Designing a small helical binder for a DUF6957 protein

The surface this binder covers is mostly one face of a helix near the start of the target, a DUF6957 domain-containing protein from Amphritea. Greasy side chains line that face, acidic ones flank it, and phenylalanines from the far end of the chain lie alongside. The starting design, a 72-residue minibinder, lays its first and third helices against it.

Target sequence: MKTTKEALEDMKHIIDILEDKGEPFDSGCPEDESFTMIERARRKSPEKPIRIVSNWIWWQIEYPLADLSRLAEQHLQPVKIRADQVLLDETNTYEGEQTLISTHLVDIRYDCVFESEDITYILCGPGTRKSVTPEQLAFFIGLP

Starting binder: SEDETVELLRRFIKILRKYFGGDPRYKKIVELFNEYVRKVDAGEDFKEVFEELVKAAYPLYIELVKKLRKRN

Predicted complex (target, then binder):
Amino acid sequence: MKTTKEALEDMKHIIDILEDKGEPFDSGCPEDESFTMIERARRKSPEKPIRIVSNWIWWQIEYPLADLSRLAEQHLQPVKIRADQVLLDETNTYEGEQTLISTHLVDIRYDCVFESEDITYILCGPGTRKSVTPEQLAFFIGLP
Amino acid sequence: SEDETVELLRRFIKILRKYFGGDPRYKKIVELFNEYVRKVDAGEDFKEVFEELVKAAYPLYIELVKKLRKRN
Repeated sequence: MKTTKEALEDMKHIIDILEDKGEPFDSGCPEDESFTMIERARRKSPEKPIRIVSNWIWWQIEYPLADLSRLAEQHLQPVKIRADQVLLDETNTYEGEQTLISTHLVDIRYDCVFESEDITYILCGPGTRKSVTPEQLAFFIGLP
Repeated sequence: SEDETVELLRRFIKILRKYFGGDPRYKKIVELFNEYVRKVDAGEDFKEVFEELVKAAYPLYIELVKKLRKRN
């Protein structure tokens, strides 16, 4: 077990992640347009399963320059989305009020079709944007 | 400051209510937090109750982190 002080620091990190949603972000689609976006997402990346999510946060990750260069070589952007509501998941992994974090962004189209490394996300409804440090990200997802 | 620590724990307990509101461990944590705040406000020695509170809350923090990270 960690010391009391270390435990409080851990709790602070999770509070910062969960409670600070960031600033309103002008992306996402209205709910009634989500079916149109499904067809567009499938035409763009037919091999990737689709998830429709809401209550989402655009995480801009503050990577050092070397890591940014490595991502760019892989055609990836230093962005992930977190979502707290899953409206549809073709992989049947998530449903309802569950929190997920995507892999890194490959491309975003139509303001709401967020193609990650393995899944295409349709960002439904309003969302927010925040900057996230690599330390916060690693803590949340357990990366070494 | 102790006021900052109280506020941090209050926010954390509010989060725990959302995910563990029906769990007996949550009820114990709330009881310990109320006693901690009472001692802080009264100027009494709060170290033992504070340590007990953090020890009680940390397992739920661990479970919360697991809930927020989906296994693949």

Every structure and binding outcome here is computed, with nothing measured. A script chooses the mutations, always in the binder, and each trial is built on and compared with the best design so far.

1. Does Phe12Tyr/Tyr19Ser/Leu64Val favour or disfavour binding? Prediction: it disfavours binding, and the mutations are dropped. Binder Phe12, in the first helix, rests on the target's Met11, Ile14 and Ile15, and binder Leu64 on its Ile14. Adding a hydroxyl and shortening a leucine may spoil this greasy contact, but the variant has no reliable pose to check.

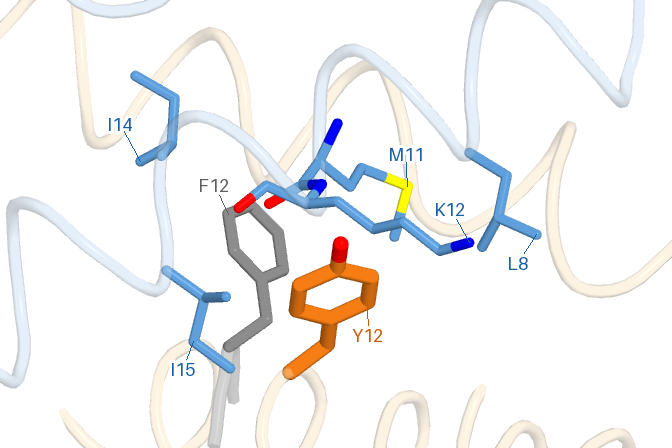
Phe12Tyr beside target Met11, Ile14 and Ile15, with the old side chain gray, the new one orange and target residues blue. These views use one predicted model apiece and draw its polar contacts as dashes; only those that persist from model to model count as bonds in the text.

2. How does Phe50His/Arg69Ser/Lys70Arg affect recognition of the target? Prediction: recognition looks essentially the same, so nothing is kept. In the binder's third helix, His50 retains the target's Thr4 but loses its Leu8. Binder Ser69 replaces arginine's packing against target residues 140 to 142 with a hydrogen bond to the Phe140 backbone, perhaps an even trade.

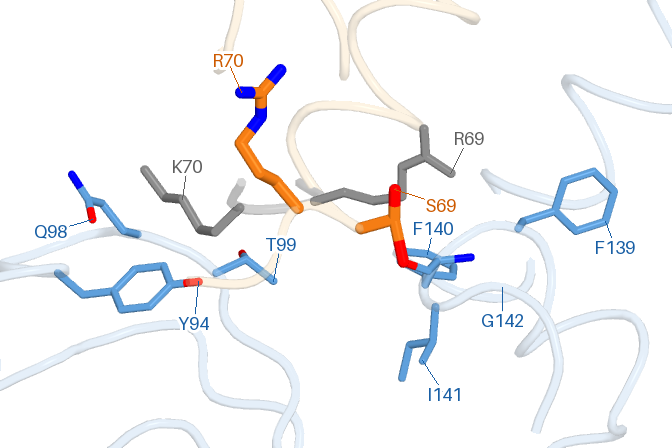
Arg69Ser and Lys70Arg near target Tyr94, Phe140, Ile141 and Gly142.

3. Does Glu2Asn/Glu51Leu/Lys70Ser give better affinity? Prediction: no, poorer affinity, and we discard it. Binder Glu2 has no lasting contact, while Glu51 and Lys70 only graze the target's Thr4 and Tyr94. Such faint contacts do not explain why the variant cannot be placed reliably.

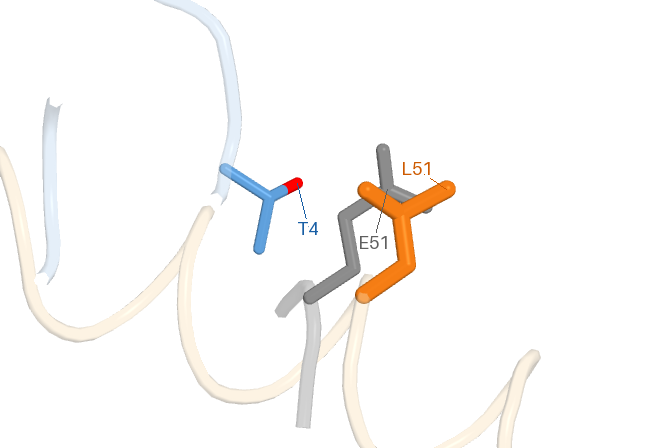
Glu51Leu beside target Thr4.

4. What is the verdict on Lys28Arg/Tyr61Ala/Arg71Gly: tighter, looser or the same? Prediction: tighter, and all three carry forward. Binder positions 28 and 71 make no stable contact before or after. Ala61 gives up tyrosine's packing on the target's Asp10, Met11, Ile14 and Phe139, yet binder Tyr58, Ile62 and Val65 now reach the target's Lys2, Leu143 and Ile14, respectively. Removing the ring may let the third helix settle, though no mutation is tested alone.

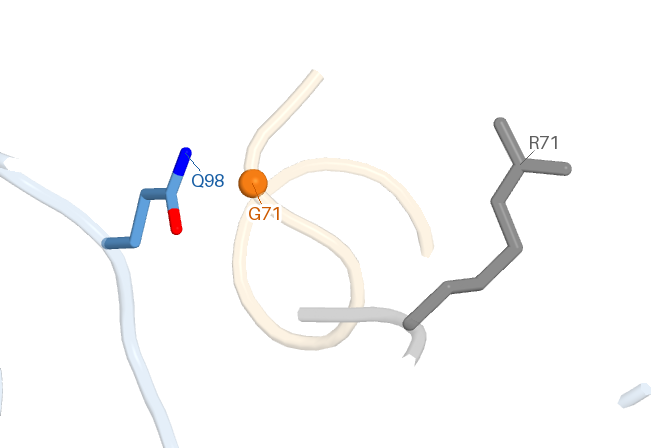
Arg71Gly near target Gln98, with the old binder laid onto the new pose.

5. Is binding favoured or disfavoured by Ala61Glu/Arg69Phe/Gly71Ser? Prediction: neither, and the set is left behind. Binder Glu61 puts a negative charge near the target's Asp10, and in the shifted pose binder Tyr58 loses its hydrogen bond to that aspartate. Binder Phe69 exchanges backbone hydrogen bonds for packing on the target's Thr99, Ile101 and Phe140, which may compensate.

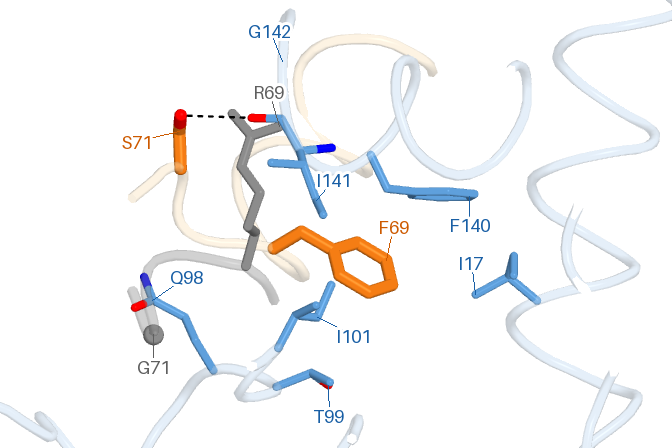
Arg69Phe and Gly71Ser near target Thr99, Ile101, Phe140 and Ile141.

6. What does Leu9Arg/Tyr58Gln do to recognition? Prediction: recognition suffers greatly, and both are rejected. Binder Tyr58 lies against the target's Lys2, Ala7, Asp10 and Met11, hydrogen-bonding to Asp10. Glutamine lacks that flat ring, and binder Arg9 brings charge near the target's greasy Leu8 and Met11. Either could explain why no dependable pose emerges.

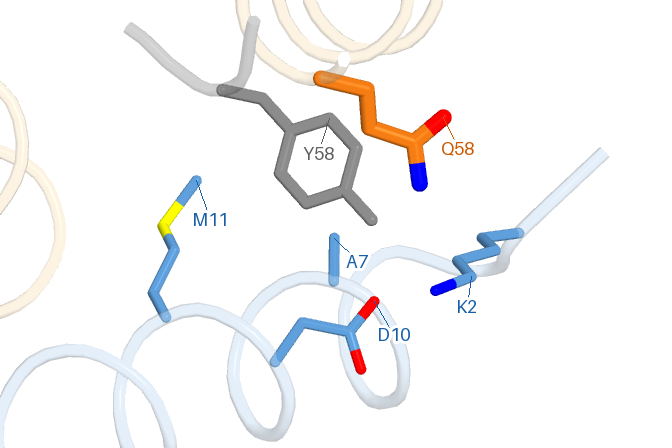
Tyr58Gln among target Lys2, Ala7, Asp10 and Met11.

7. Would Ala57Ser/Ala61Tyr/Gly71Arg raise affinity? Prediction: no, affinity falls, and the best design so far stands. This undoes two mutations from trial 4 and adds a hydroxyl where binder Ala57 brushes the target's Met11. Restored bulk at binder position 61 or 71 may be responsible, but the pose is too uncertain to tell.

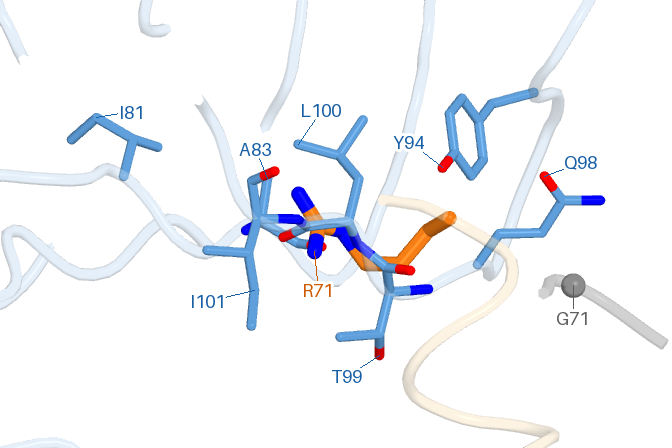
Gly71Arg near target Tyr94, Gln98 and Thr99, with the variant laid onto the earlier pose.

8. Is binding tighter, looser or the same with Glu51Gly/Ala57Leu/Arg69Tyr? Prediction: the same, so none is adopted. Binder Leu57 gains packing on the target's Met11 while binder Tyr58 loses it. Binder Tyr69 trades backbone hydrogen bonds for one to the target's Arg82, and lies against its Thr99, Ile101 and Phe140. Gains and losses appear to cancel.

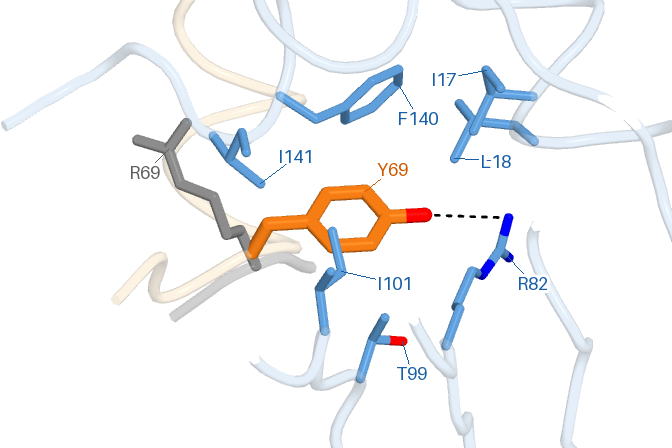
Arg69Tyr among target Arg82, Thr99, Ile101 and Phe140.

9. Does Glu51Ser favour or disfavour binding? Prediction: it does neither, and Glu51 stays. Both side chains merely skim the target's Thr4, so this lone mutation suggests that the binder's charge here contributes little.

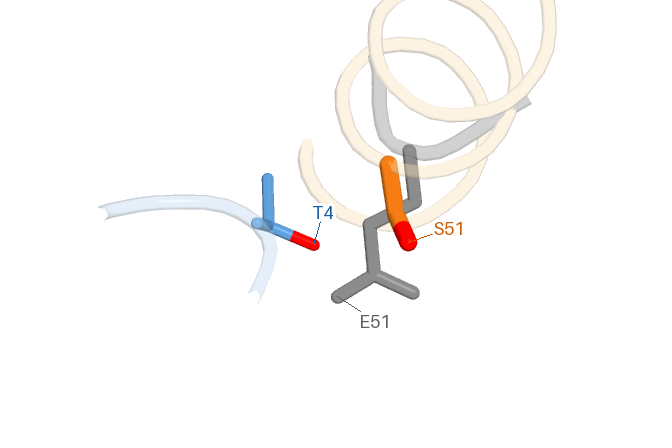
Glu51Ser beside target Thr4.

10. How well is the target recognised after Arg11Phe/Tyr58Trp/Arg69Met? Prediction: far less well, with no trustworthy pose, and the set is dropped. Binder Phe11 cannot make arginine's salt bridge to the target's Glu19, Trp58 may be too large beside the target's Asp10, and Met69 lacks arginine's side-chain hydrogen-bond donors. Other replacements at binder position 69 are tolerated, making the first two likelier causes.

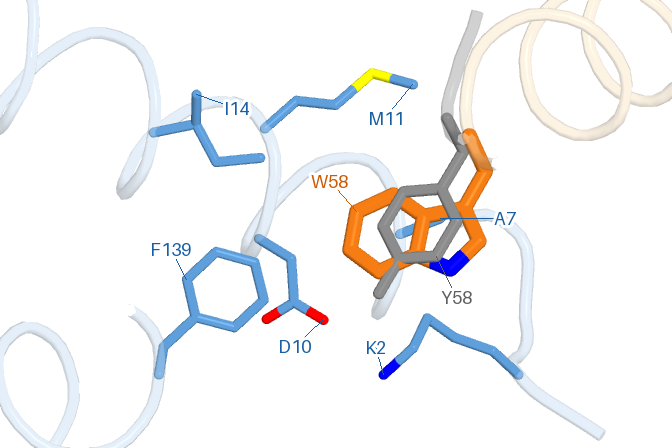
Tyr58Trp among target Lys2, Ala7, Asp10 and Met11.

11. Does Tyr58His/Lys70Glu improve affinity? Prediction: no, affinity is about equal, and neither is retained. Binder His58 loses the target's Met11 but preserves packing on its Lys2, Ala7 and Asp10, plus the hydrogen bond to Asp10. Binder Glu70 only grazes the target's Tyr94. A modest ring that donates a hydrogen bond seems sufficient at position 58.

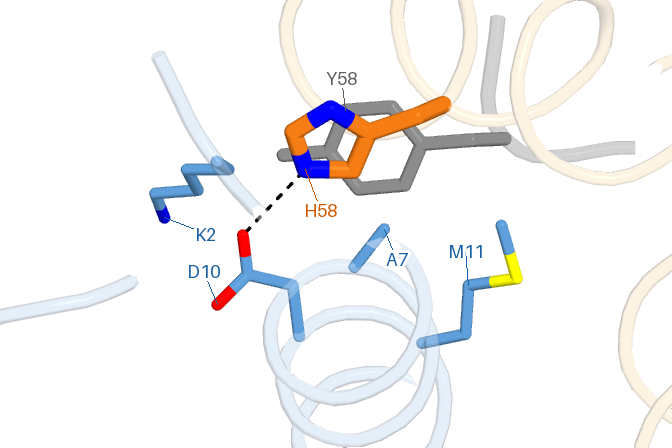
Tyr58His among target Lys2, Ala7, Asp10 and Met11.

12. Tighter, looser or the same for Ile62Met/Leu68Ile/Arg69Asn? Prediction: tighter, and all three are kept. Binder Met62 packs on the target's Phe139, where isoleucine meets Leu143. Binder Ile68 extends leucine's contact with the target's Thr99 to Leu18, Ile101 and Phe140, while its backbone hydrogen-bonds to the target's Tyr94. Binder Asn69 bonds to the backbone of target Phe139 and Phe140. The end of the third helix seems better seated, though the credit cannot be divided.

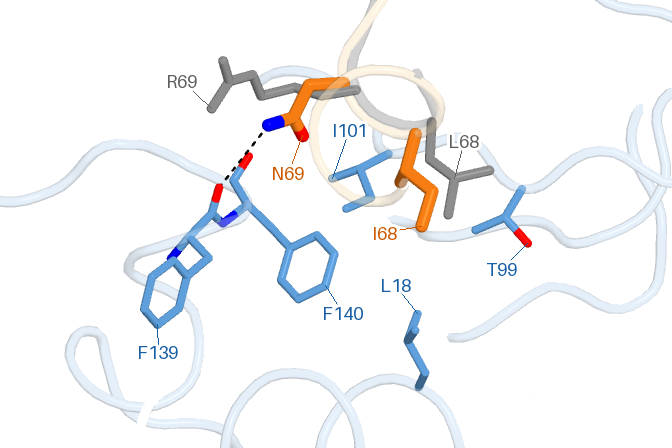
Arg69Asn and Leu68Ile near target Leu18, Thr99, Ile101 and Phe140, with the old binder laid onto the new pose.

13. Does Ala61Tyr/Ile68Leu/Gly71Lys work for or against binding? Prediction: strongly against, and it is discarded. Binder Tyr61 regains the target's Asp10, Met11 and Ile14, but the pose moves. Binder Leu68 leaves the target's Thr99 and Ile101 for Ile14, Gln136 and Phe139, and binder Lys71 loses glycine's backbone hydrogen bond to the target's Arg51. Local packing apparently cannot repay the displacement.

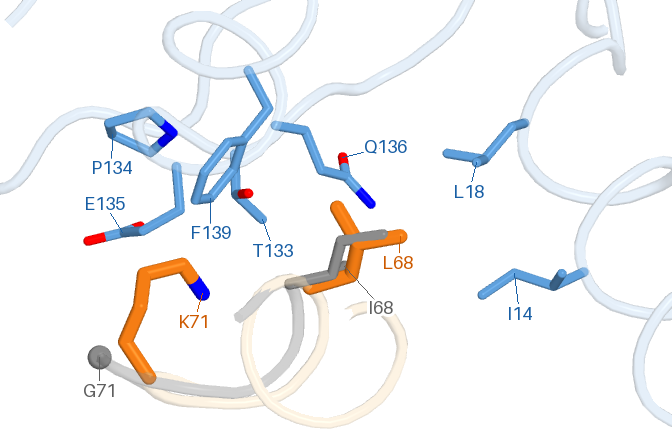
Ile68Leu and Gly71Lys near target Ile14, Leu18, Gln136 and Phe139, with the old binder laid onto the new pose.

14. What effect does Phe12Trp have on recognition? Prediction: recognition improves, and Trp12 carries forward. Binder Phe12 now rests on the target's Met11 and Ile15. Tryptophan also reaches the target's Ile14 and hydrogen-bonds to its Met11 backbone. This mutation stands alone, so the gain belongs to it, probably because indole combines a broad greasy face with a well-placed donor.

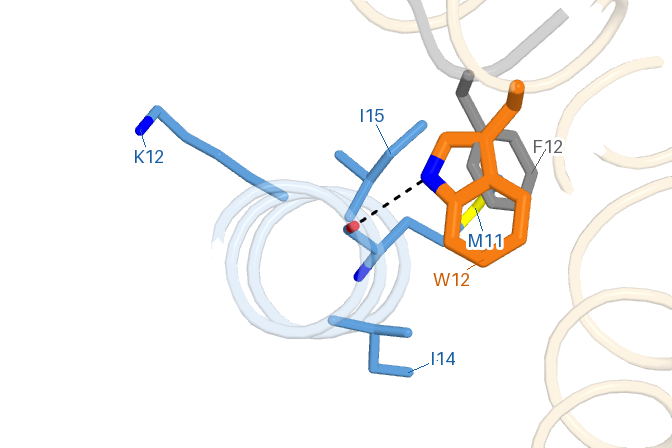
Phe12Trp against target Met11, Ile14 and Ile15.

15. Does Trp12Leu offer better affinity? Prediction: no, poorer affinity, so tryptophan remains. Binder Leu12 still touches the target's Met11 and Ile15, but loses Ile14 and the hydrogen bond. New contacts elsewhere fail to compensate, suggesting that greasiness alone is insufficient here.

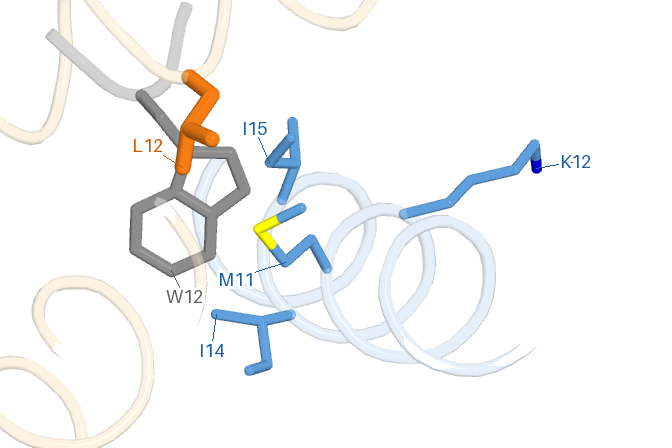
Trp12Leu against target Met11, Ile14 and Ile15.

16. What is the verdict on Asp41Asn/Asn69Ser? Prediction: tighter, and both are adopted. Binder position 41, in the second helix, stays clear of the target. Binder Ser69 keeps the packing and backbone hydrogen bond with the target's Phe140, but drops the bond to Phe139. The contacts do not explain the gain.

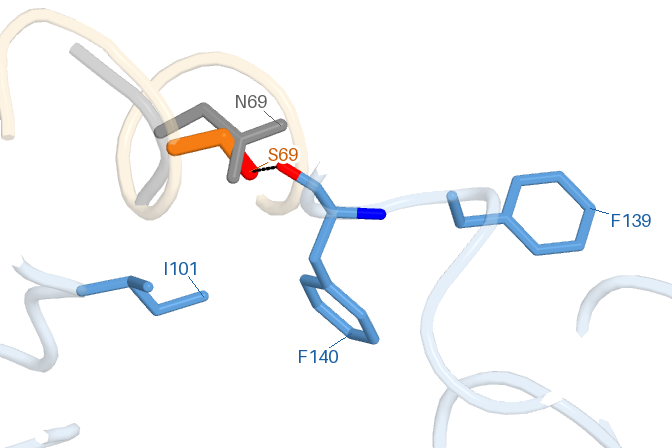
Asn69Ser beside target Ile101, Phe139 and Phe140.

17. Does Ile68Leu/Lys70Thr favour or disfavour binding? Prediction: it heavily disfavours binding, and both are rejected. Binder Thr70 gains packing on the target's Tyr94 and hydrogen bonds to its Ile101. However, binder Leu68 swaps packing on the target's Ile101 for Phe140, and binder Asn72 loses its bond to the Ile101 backbone. As in trial 13, leucine may fit less well than isoleucine, although neither trial isolates it.

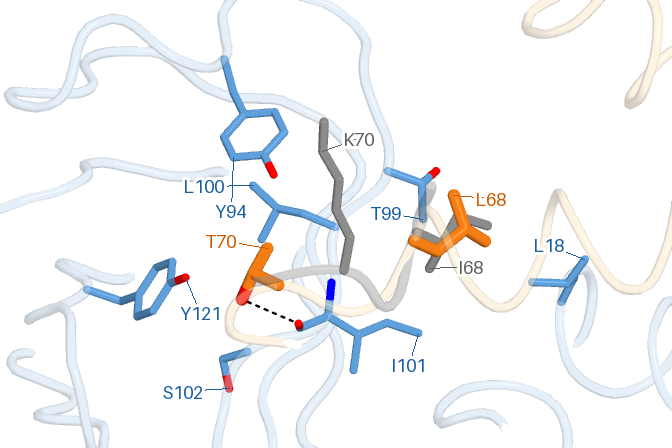
Ile68Leu and Lys70Thr near target Tyr94, Thr99 and Ile101.

18. How does Val65Leu change recognition? Prediction: recognition suffers, and Val65 stays. Both side chains meet the target's Ile14, Phe139 and Phe140, but with leucine, binder Met62 loses the target's Phe139. The extra carbon probably crowds a space that valine already fills.

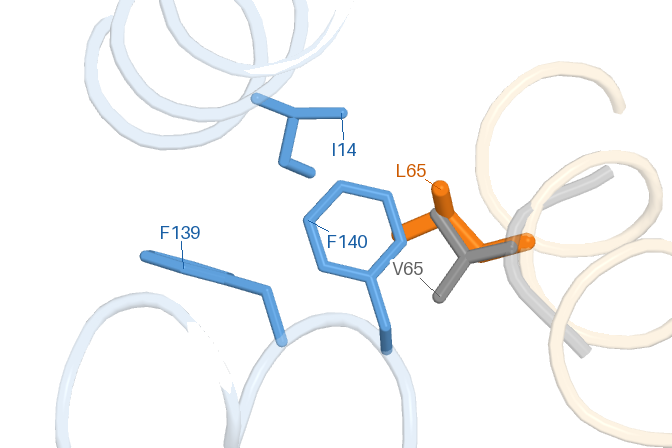
Val65Leu against target Ile14, Phe139 and Phe140.

The best design overall comes from trial 16. It carries Phe12Trp/Lys28Arg/Asp41Asn/Tyr61Ala/Ile62Met/Leu68Ile/Arg69Ser/Arg71Gly, has a confidently modelled interface, and is predicted to bind far better than the start.

Final binder: SEDETVELLRRWIKILRKYFGGDPRYKRIVELFNEYVRKVNAGEDFKEVFEELVKAAYPLAMELVKKISKGN

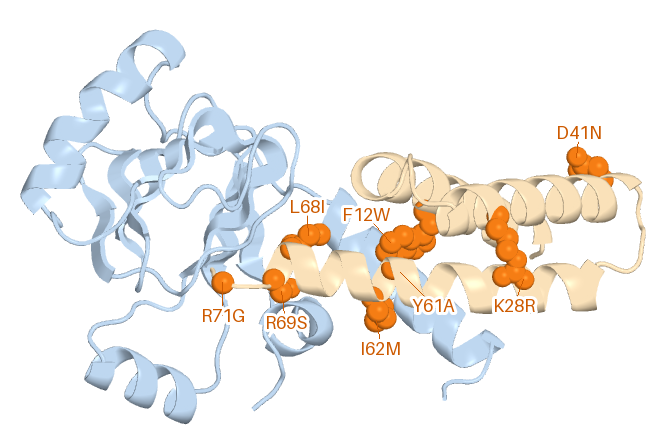
The whole final complex, with the target pale blue, the binder pale orange and side chains that differ from the start as orange spheres.

What, then, does this target want? The predictions favour tryptophan at binder position 12, covering the target's Met11, Ile14 and Ile15 and donating a hydrogen bond. They favour tyrosine or histidine at binder position 58, bonded to the target's Asp10, and compact valine at 65, against its Ile14, Phe139 and Phe140. Around this core, binder Leu8, Leu9 and Phe50 cover the target's Leu8, while binder Arg11 forms salt bridges with the target's Asp16 and Glu19, and Lys18 with its Glu97.

On evidence from combined mutations, the predictions also favour alanine at binder position 61, methionine at 62, isoleucine at 68 against the target's Thr99 and Ile101, and glycine at 71. Binder position 69 is tolerant, with serine bonding to the target's Phe140 backbone in the best design.

The clearest things to avoid in the binder are leucine at 12 or 65. Less certainly, the predictions disfavour tyrosine at 61, leucine at 68, glutamine or tryptophan at 58, and removing Arg11. Throughout, a side chain that adds contacts must be judged together with what its neighbours lose.